Substitutions in a minibinder against a SnoaL-like protein

The target is a bacterial SnoaL-like domain-containing protein: MTDKLSDEQLAQLFAKQEITERLAAYCRAMDRIDLDLARSVFHPDAVLDYGAMFTGSTDEFAEFIGAVHPAFEGHVHHLGSIGINVHGDEAGSEAYVISRLRSRMDDGTFSDFVSYGRYVDEWQRRQGIWRISRRHYLHVLDETRPITAPAFPAGGSRDRNDPVYGALERPGKQNS

The starting binder is: SEYEKELDEILEKADSADPEQAEKLIQELYNIYRKYAKTPEDKEEIKEYIQELIRRGRRRGNPFFLALGKF

Modelled complex:
């Protein structure tokens, strides 16, 4: 019962942990409109496939997010179930996500646009770093909810002034 | 300007779009941005205009805004 992990078992565990944290970093990037962090999740040559509404490169995706997301009052990406298979320097993953986008309406109330989706991702380890090589977003369920009176203002900020940047220290910073 | 006219048309169409049309309009929105956003100054100007249009066009249950939330 004192068998130690093989190098292959350790590499599997570290890869799964790095991939999991990189998925969380993607969600943080979307919620804070941190385009550099968003780019760092993907290889420069990655293909992001969101079906008919968008298929493009990492840079095209980041530019689009920067053009549209600031118009909204808030955004929350909540990751759920995650499955990861690692095969050498390649990996596949599925992550469930709930995306809640809050928008102010003309009458001063809010609407929350809620999407339940799946990230089906292909990963590659290049120069020691795991990043997404292909993102496939699959829609599952959606709803829109009227919000008449939010009780509390949001804490933090949707930019790099958020306290998370002081607390975390870029744990996935391998692109520097 | 030409980009303003093209963007105005996207948001006008989005008001009555069904889900399939809404997704296509999102792709068209980005295509217009890419067409006109050549310099850093163009990018900032066009982004600000897009954001203003989105703020003005908000409606409950609009598939266009629901689809933007998928990102």
């Amino acid at each position: 019962m004192t068998d130690k992990l093989s190098d292959e078992q350790l590499a599997q565990l570290f890869a799964k942990q790095e991939i999991t944290e990189r998925l969380a970093a993607y969600c943080r990037a979307m919620d804070r409109i941190d385009l550099d962090l968003a780019r760092s999740v993907f290889h420069p040559d990655a293909v992001l496939d969101y079906g008919a509404m968008f298929t493009g490169s990492t840079d095209e995706f980041a530019e689009f997010i920067g053009a549209v997301h600031p118009a909204f009052e808030g955004h929350v990406h909540h990751l759920g179930s995650i499955g990861i298979n690692v095969h050498g320097d390649e990996a596949g993953s599925e992550a469930y996500v709930i995306s809640r986008l809050r928008s102010r309406m003309d009458d001063g109330t809010f609407s929350d646009f809620v999407s339940y989706g799946r990230y089906v991702d292909e990963w590659q380890r290049r120069q020691g770093i795991w990043r997404i090589s292909r993102r496939h977003y699959l829609h599952v369920l959606d709803e829109t909810r009227p919000i008449t009176a939010p009780a509390f203002p949001a804490g933090g900020s949707r930019d790099r002034n958020d306290p998370v940047y002081g607390a975390l220290e870029r744990p996935g910073k391998q692109n520097s | 300007s030409e980009y303003e006219k093209e963007l105005d048309e996207i948001l006008e169409k989005a008001d009555s779009a069904d889900p399939e049309q809404a997704e296509k309009l999102i792709q068209e929105l980005y295509n217009i941005y890419r067409k006109y956003a050549k310099t850093p100054e163009d990018k900032e100007e066009i982004k600000e205009y897009i954001q203003e249009l989105i703020r003005r066009g908000r409606r409950r249950g609009n598939p266009f805004f629901l689809a933007l939330g998928k990102f």

All structures and binding outcomes described here come from computer prediction, not measurement.

Problem: With the starting binder as the reference, what does E23H/Y30F/L66Q do?

Solution: Predicted binding is essentially unchanged, and the reference stays. In the binder's fourth helix, Gln66 keeps the leucine's contacts and adds hydrogen bonds to target Val114, Ser115 and Thr144. In its second helix, His23 loses target Ala52 and Phe30 loses target Glu60. Gains and losses may cancel.

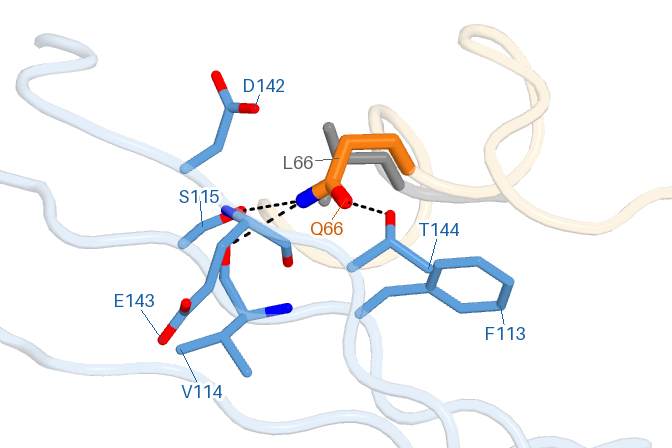
L66Q beside target Phe113, Val114, Ser115 and Thr144, with the old side chain gray, the new one orange and the target blue. Each close-up shows one of several predicted models, with close polar atoms joined by dashes; some don't hold up in repeat predictions, and the text doesn't count them.

Problem: How does R55F/G69Y/K70G compare?

Solution: It ranks far worse. Binder Tyr69 reaches target Leu101, Phe113 and His139, but loses the glycine's backbone hydrogen bond to target His75. Gly70 gives up the lysine's packing against target Met53, Tyr137 and His139, while third-helix Phe55 loses the arginine's bond to target Pro70. Any of these could contribute.

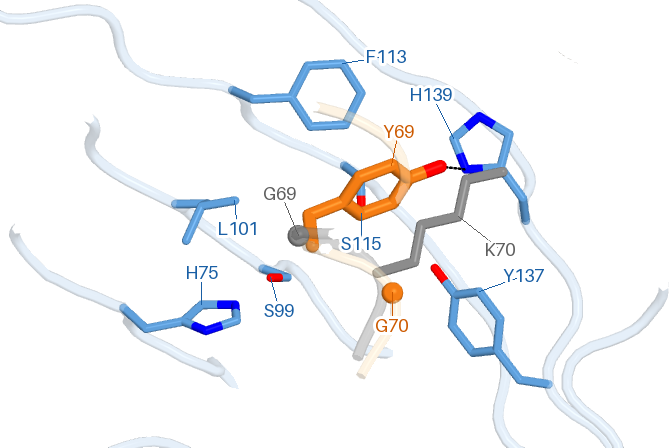
G69Y/K70G among target His75, Ser99, Leu101, Phe113, Tyr137 and His139.

Problem: What follows from E23D/A67M/F71T?

Solution: The variant is predicted to be tolerated but is not adopted. The binder's terminal Phe71 nestles among target Tyr50, Met53, Phe54, Phe61, Phe64 and Ile65. Threonine fills less of this pocket but hydrogen-bonds to target Tyr26, Tyr50, His77 and Tyr119, which may compensate. Binder Met67 gains target Phe113, and Asp23 keeps the glutamate's contacts.

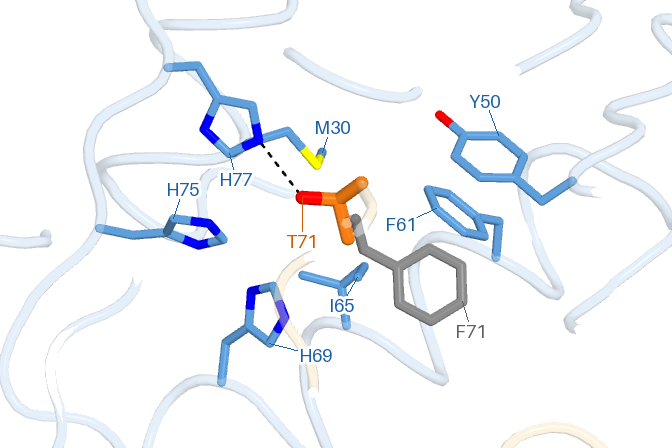
F71T with target Tyr50, Phe61, Ile65, His69 and His77.

Problem: And Q27E/A67S/F71D?

Solution: Predicted binding is greatly reduced. Binder Asp71 makes hydrogen bonds but no longer touches target Phe54, Phe61, Phe64 or Ile65. A charge in so hydrophobic a pocket is plausibly costlier than neutral threonine. Binder Glu27 also loses the backbone pairing with target Met53, while Ser67 gains target Phe113.

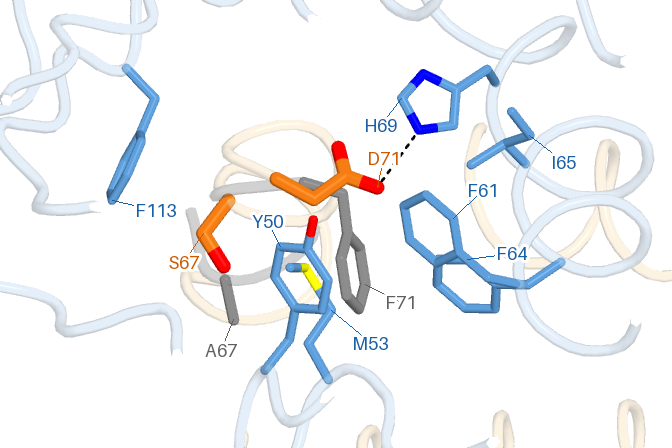
F71D/A67S near target Tyr50, Met53, Phe61, His69 and Phe113.

Problem: Where does I26L/K47L/R60Y rank?

Solution: It falls far below the reference. Binder Leu26 keeps target Met53 but loses target Phe64. In the third helix, Leu47 cannot form the lysine's salt bridge with target Glu63, and Tyr60 trades the arginine's bridge with target Asp107 for contacts around target Thr144. The lost packing and charge pairs may outweigh that gain.

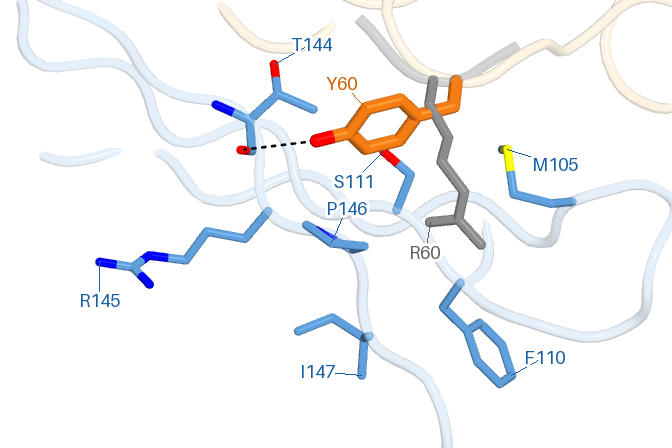
R60Y near target Met105, Ser111, Thr144 and Pro146.

Problem: What is the effect of K47L/Q51M/L68A?

Solution: It is predicted to be severely damaging, and the binder cannot be placed reliably. In the reference, binder Lys47 pairs with target Glu63, Gln51 hydrogen-bonds to the backbone of target Gly66 and Ala67, and Leu68 rests against target Phe72. Leucine and methionine cannot supply those polar links, and alanine has less reach, which may explain the result.

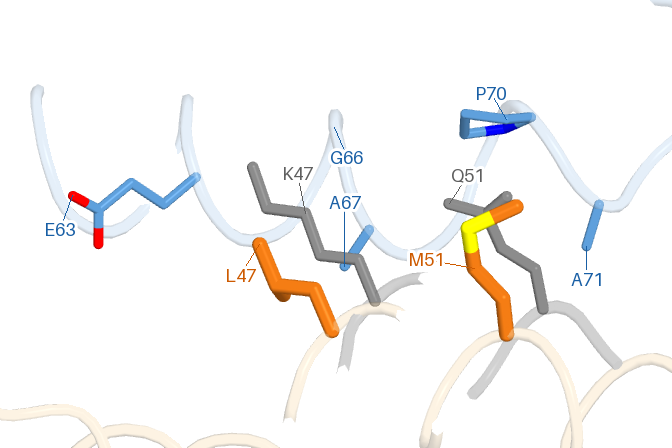
The Q51M/K47L sites by target Glu63, Gly66, Ala67, Pro70 and Ala71.

Problem: How does E23R/R55Q/G69I fare?

Solution: It is predicted to bind worse. Binder Ile69 keeps the glycine's backbone bonds and adds packing with target Leu101 and Phe113, but binder Ile54 and Leu68 both lose target Phe72, perhaps because the branched side chain shifts the fit. Gln55 lacks the arginine's bond to target Pro70, while Arg23 preserves the glutamate's contacts.

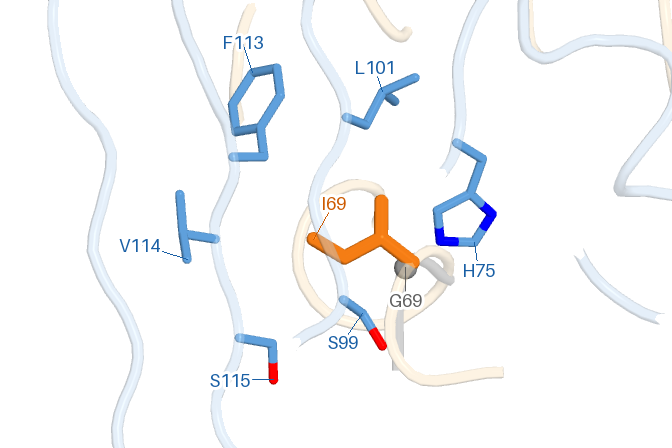
G69I among target His75, Ser99, Leu101 and Phe113.

Problem: What comes of K43H/R58K/K70F?

Solution: Predicted binding is about the same, so the reference stands. Binder Phe70 keeps the lysine's partners and adds target Phe113 and Ser115, an aromatic neighborhood that should suit a ring. Possibly offsetting this, His43 gives up a salt bridge to target Glu63, and Lys58 retains only the target Arg104 link from the arginine's hydrogen bonds.

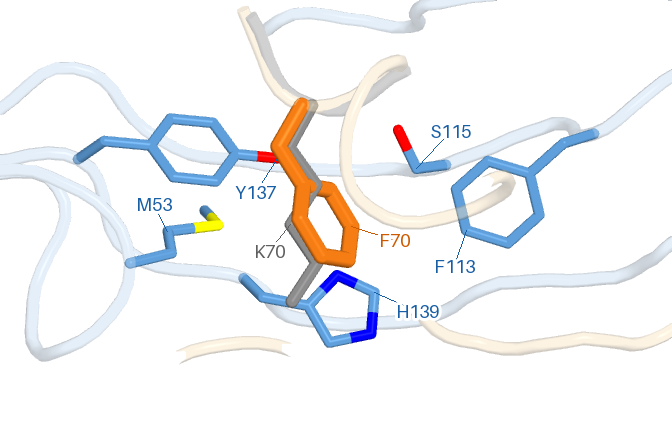
K70F with target Met53, Phe113, Ser115, Tyr137 and His139.

Problem: What happens with Q27R/G69A/K70F?

Solution: Predicted binding is improved, and this variant becomes the reference. Binder Arg27 keeps the backbone pairing with target Met53 and adds hydrogen bonds to the backbone of target Gly51 and Ala52. Ala69 touches target Leu101 and Phe113, perhaps filling a space too tight for tyrosine or isoleucine. Phe70 lies against target Met53, Tyr137 and His139. No single substitution can be credited.

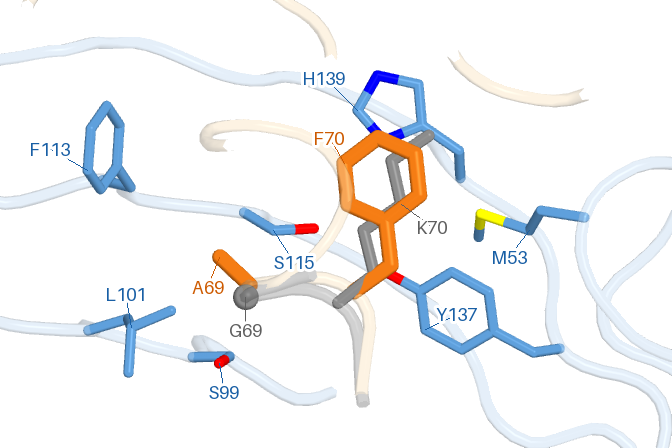
K70F/G69A among target Met53, Leu101, Phe113, Tyr137 and His139.

Problem: Against this reference, how does R27E/Y30D/F70M do?

Solution: It ranks about level and is not kept. Binder Glu27 loses the arginine's extra bonds but, this time, holds the backbone pairing with target Met53. Asp30 still touches target Phe54 and Phe64. Met70 retains most of the phenylalanine's partners, suggesting that this site needs bulk more than a ring.

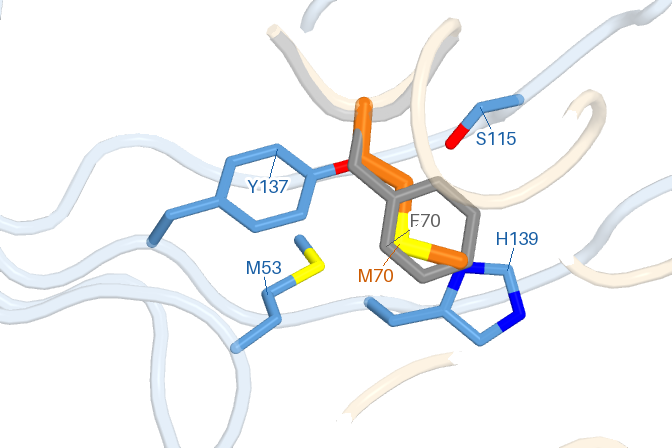
F70M beside target Met53, Ser115, Tyr137 and His139.

Problem: What does Y30H/R58A/L66K bring?

Solution: The set is predicted to be tolerated, leaving the reference in place. Binder Ala58 loses the arginine's whole network, including a salt bridge to target Glu73 and bonds to target Ala71, Ser103 and Arg104. Lys66 gains a salt bridge with target Asp142, and His30 keeps the tyrosine's contacts. Either the new bridge compensates or that network contributes little.

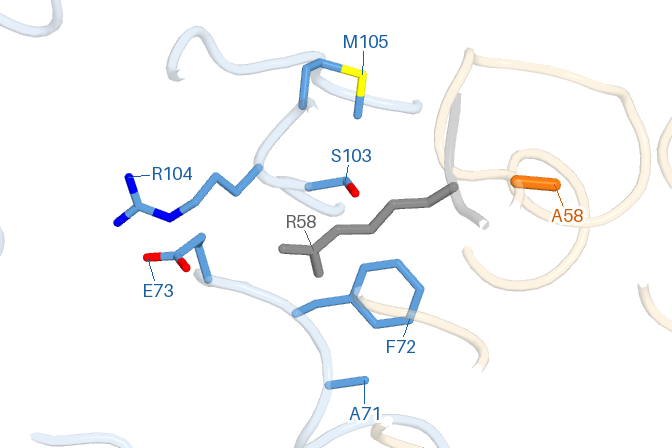
R58A near target Ala71, Glu73, Ser103 and Arg104.

Problem: What about K43T/K47E/I50Q?

Solution: It ranks far worse, with no dependable model of the complex. These third-helix substitutions remove both binder lysines that pair with target Glu63 and put a like charge near it, which probably repels. Binder Ile50, which lay against target Ala67, also turns polar.

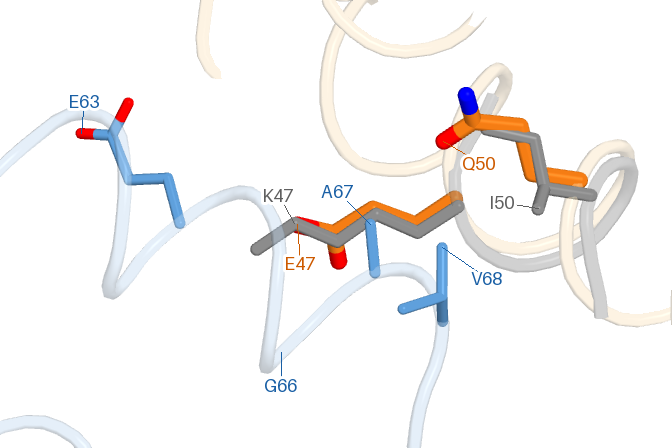
The K47E/I50Q sites by target Glu63, Gly66, Ala67 and Val68.

Problem: How does Y30N/R60E/F64V turn out?

Solution: It is predicted to be advantageous and becomes the reference. Binder Asn30 keeps only target Phe64, Glu60 abandons the arginine's contacts and just grazes target Asp106, and binder position 64 has no steady contact before or after. Elsewhere, binder Arg27 gains a bond to target Thr55, while Lys47 loses its salt bridge. These contacts do not readily explain the improvement.

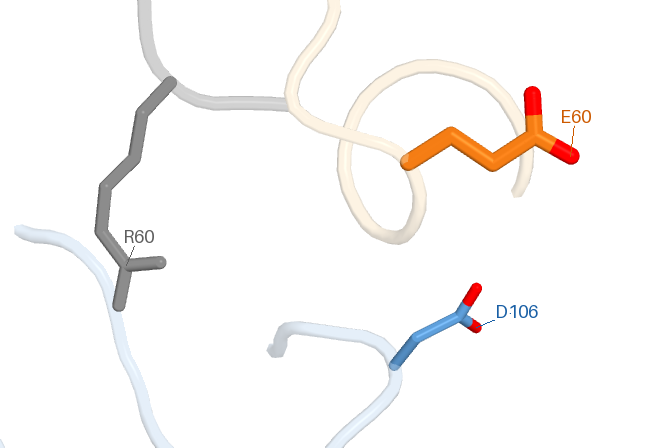
R60E near target Asp106, with the old binder laid onto the new pose.

Problem: Starting from there, what does R59H/G61A/L68I do?

Solution: Predicted binding is reduced. Binder Ile68 keeps target Val68 and Phe72 and adds target Leu101. His59, however, loses the arginine's salt bridge and backbone bond with target Asp106, a possible cause. Ala61 makes no steady contact and may constrain a binder loop where glycine allowed flexibility.

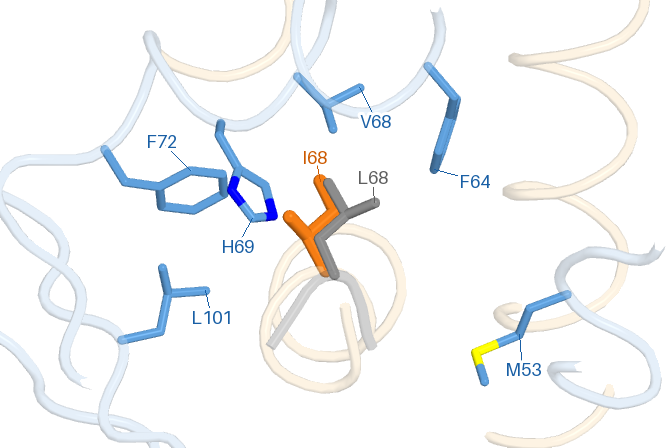
L68I among target Val68, Phe72 and Leu101.

Problem: How does I26Q/R55E/L66R measure up?

Solution: It is predicted to bind far worse, and its placement is uncertain. In the reference, binder Ile26 sits against target Met53 and Phe64, Arg55 donates hydrogen bonds to the backbone of target Pro70 and Ala71, and Leu66 touches target Phe113. Glutamine is less hydrophobic, and glutamate cannot donate those bonds. Since position 66 has accepted polar residues, the other substitutions seem likelier causes.

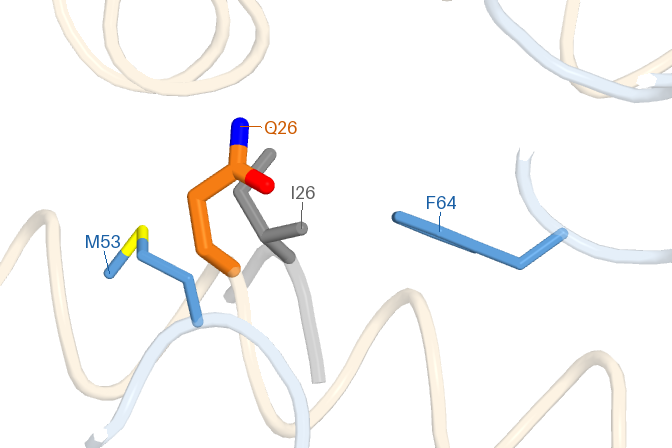
The I26Q site beside target Met53 and Phe64.

Problem: What results from I26V/K47R/L66K?

Solution: The variant ranks worse. Binder Val26 keeps the isoleucine's partners, Arg47 restores the salt bridge to target Glu63, and Lys66 adds a bond to target Thr144. The cost may lie in valine's smaller volume, or in bonds lost elsewhere, from binder Arg55 to target Ala71 and binder Arg58 to target Ser103.

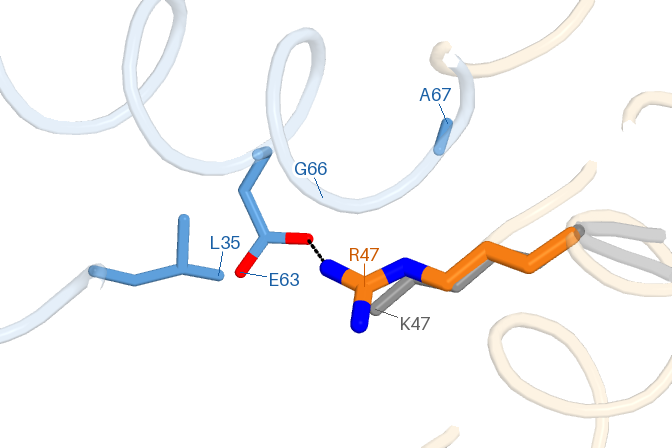
K47R with target Glu63, Gly66 and Ala67.

Problem: What is the outcome of R27Q/I50F/I54R?

Solution: Predicted binding is sharply reduced. Binder Gln27 loses the arginine's hydrogen bonds along target Gly51 to Thr55. Phe50 presses against target Val68 and Ala71, which isoleucine touched lightly or not at all. Arg54 bonds to target Ser103 but loses target Val68, bringing charge to a hydrophobic patch that probably suits isoleucine better.

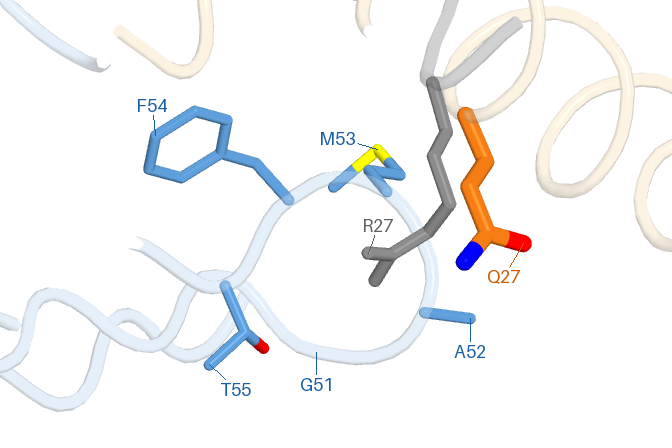
R27Q alongside target Gly51, Ala52, Met53, Phe54 and Thr55.

Problem: How does N30Y/I50V/F71I perform?

Solution: It is predicted to be damaging. Binder Ile71 retains most of the pocket but loses target Phe54 and the backbone bond to target Tyr26, without threonine's extra polar links. Tyr30 gains target Phe54 and Glu60, while Val50 remains in light contact. Binder Arg27 also loses its backbone pairing with target Met53, so the cause is unclear.

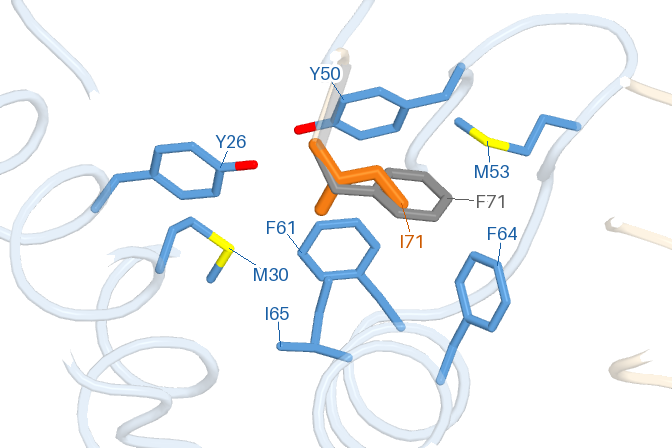
F71I among target Tyr26, Tyr50, Met53, Phe61, Phe64 and Ile65.

The best-ranked design carries Q27R/Y30N/R60E/F64V/G69A/K70F relative to the start: SEYEKELDEILEKADSADPEQAEKLIRELNNIYRKYAKTPEDKEEIKEYIQELIRRGRREGNPVFLALAFF

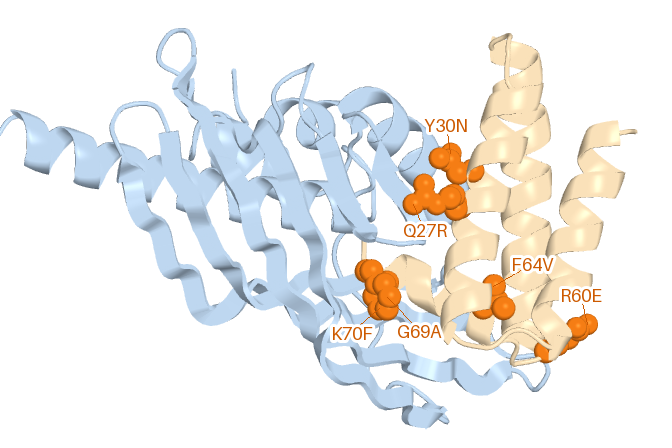
The final complex, with the target pale blue, the binder pale orange and side chains that differ from the start as orange spheres.

Problem: What does this target want from a binder?

Solution: The predictions favor a binder whose tail fills the target's aromatic pocket: a small residue at binder position 69, a bulky one such as phenylalanine or methionine at 70, and phenylalanine at 71, where threonine is also tolerated. They favor hydrophobic binder Ile26, Ile50, Ile54 and Leu68 along the face bearing target Met53, Phe64, Val68 and Phe72. Around these, they favor binder Arg27, Gln51 and Arg55 donating hydrogen bonds to target backbone, Lys43 and Lys47 near target Glu63, and Arg59 by target Asp106. Binder positions 23, 30, 58 and 66 appear more permissive.

The predictions argue against bulk at binder position 69, glycine at 70, aspartate at 71, polar residues at 26, 50 or 54, and loss of the positive charge at 47 or 55. Because substitutions always came in groups, these preferences are inferences, and extra contacts alone do not ensure better predicted binding.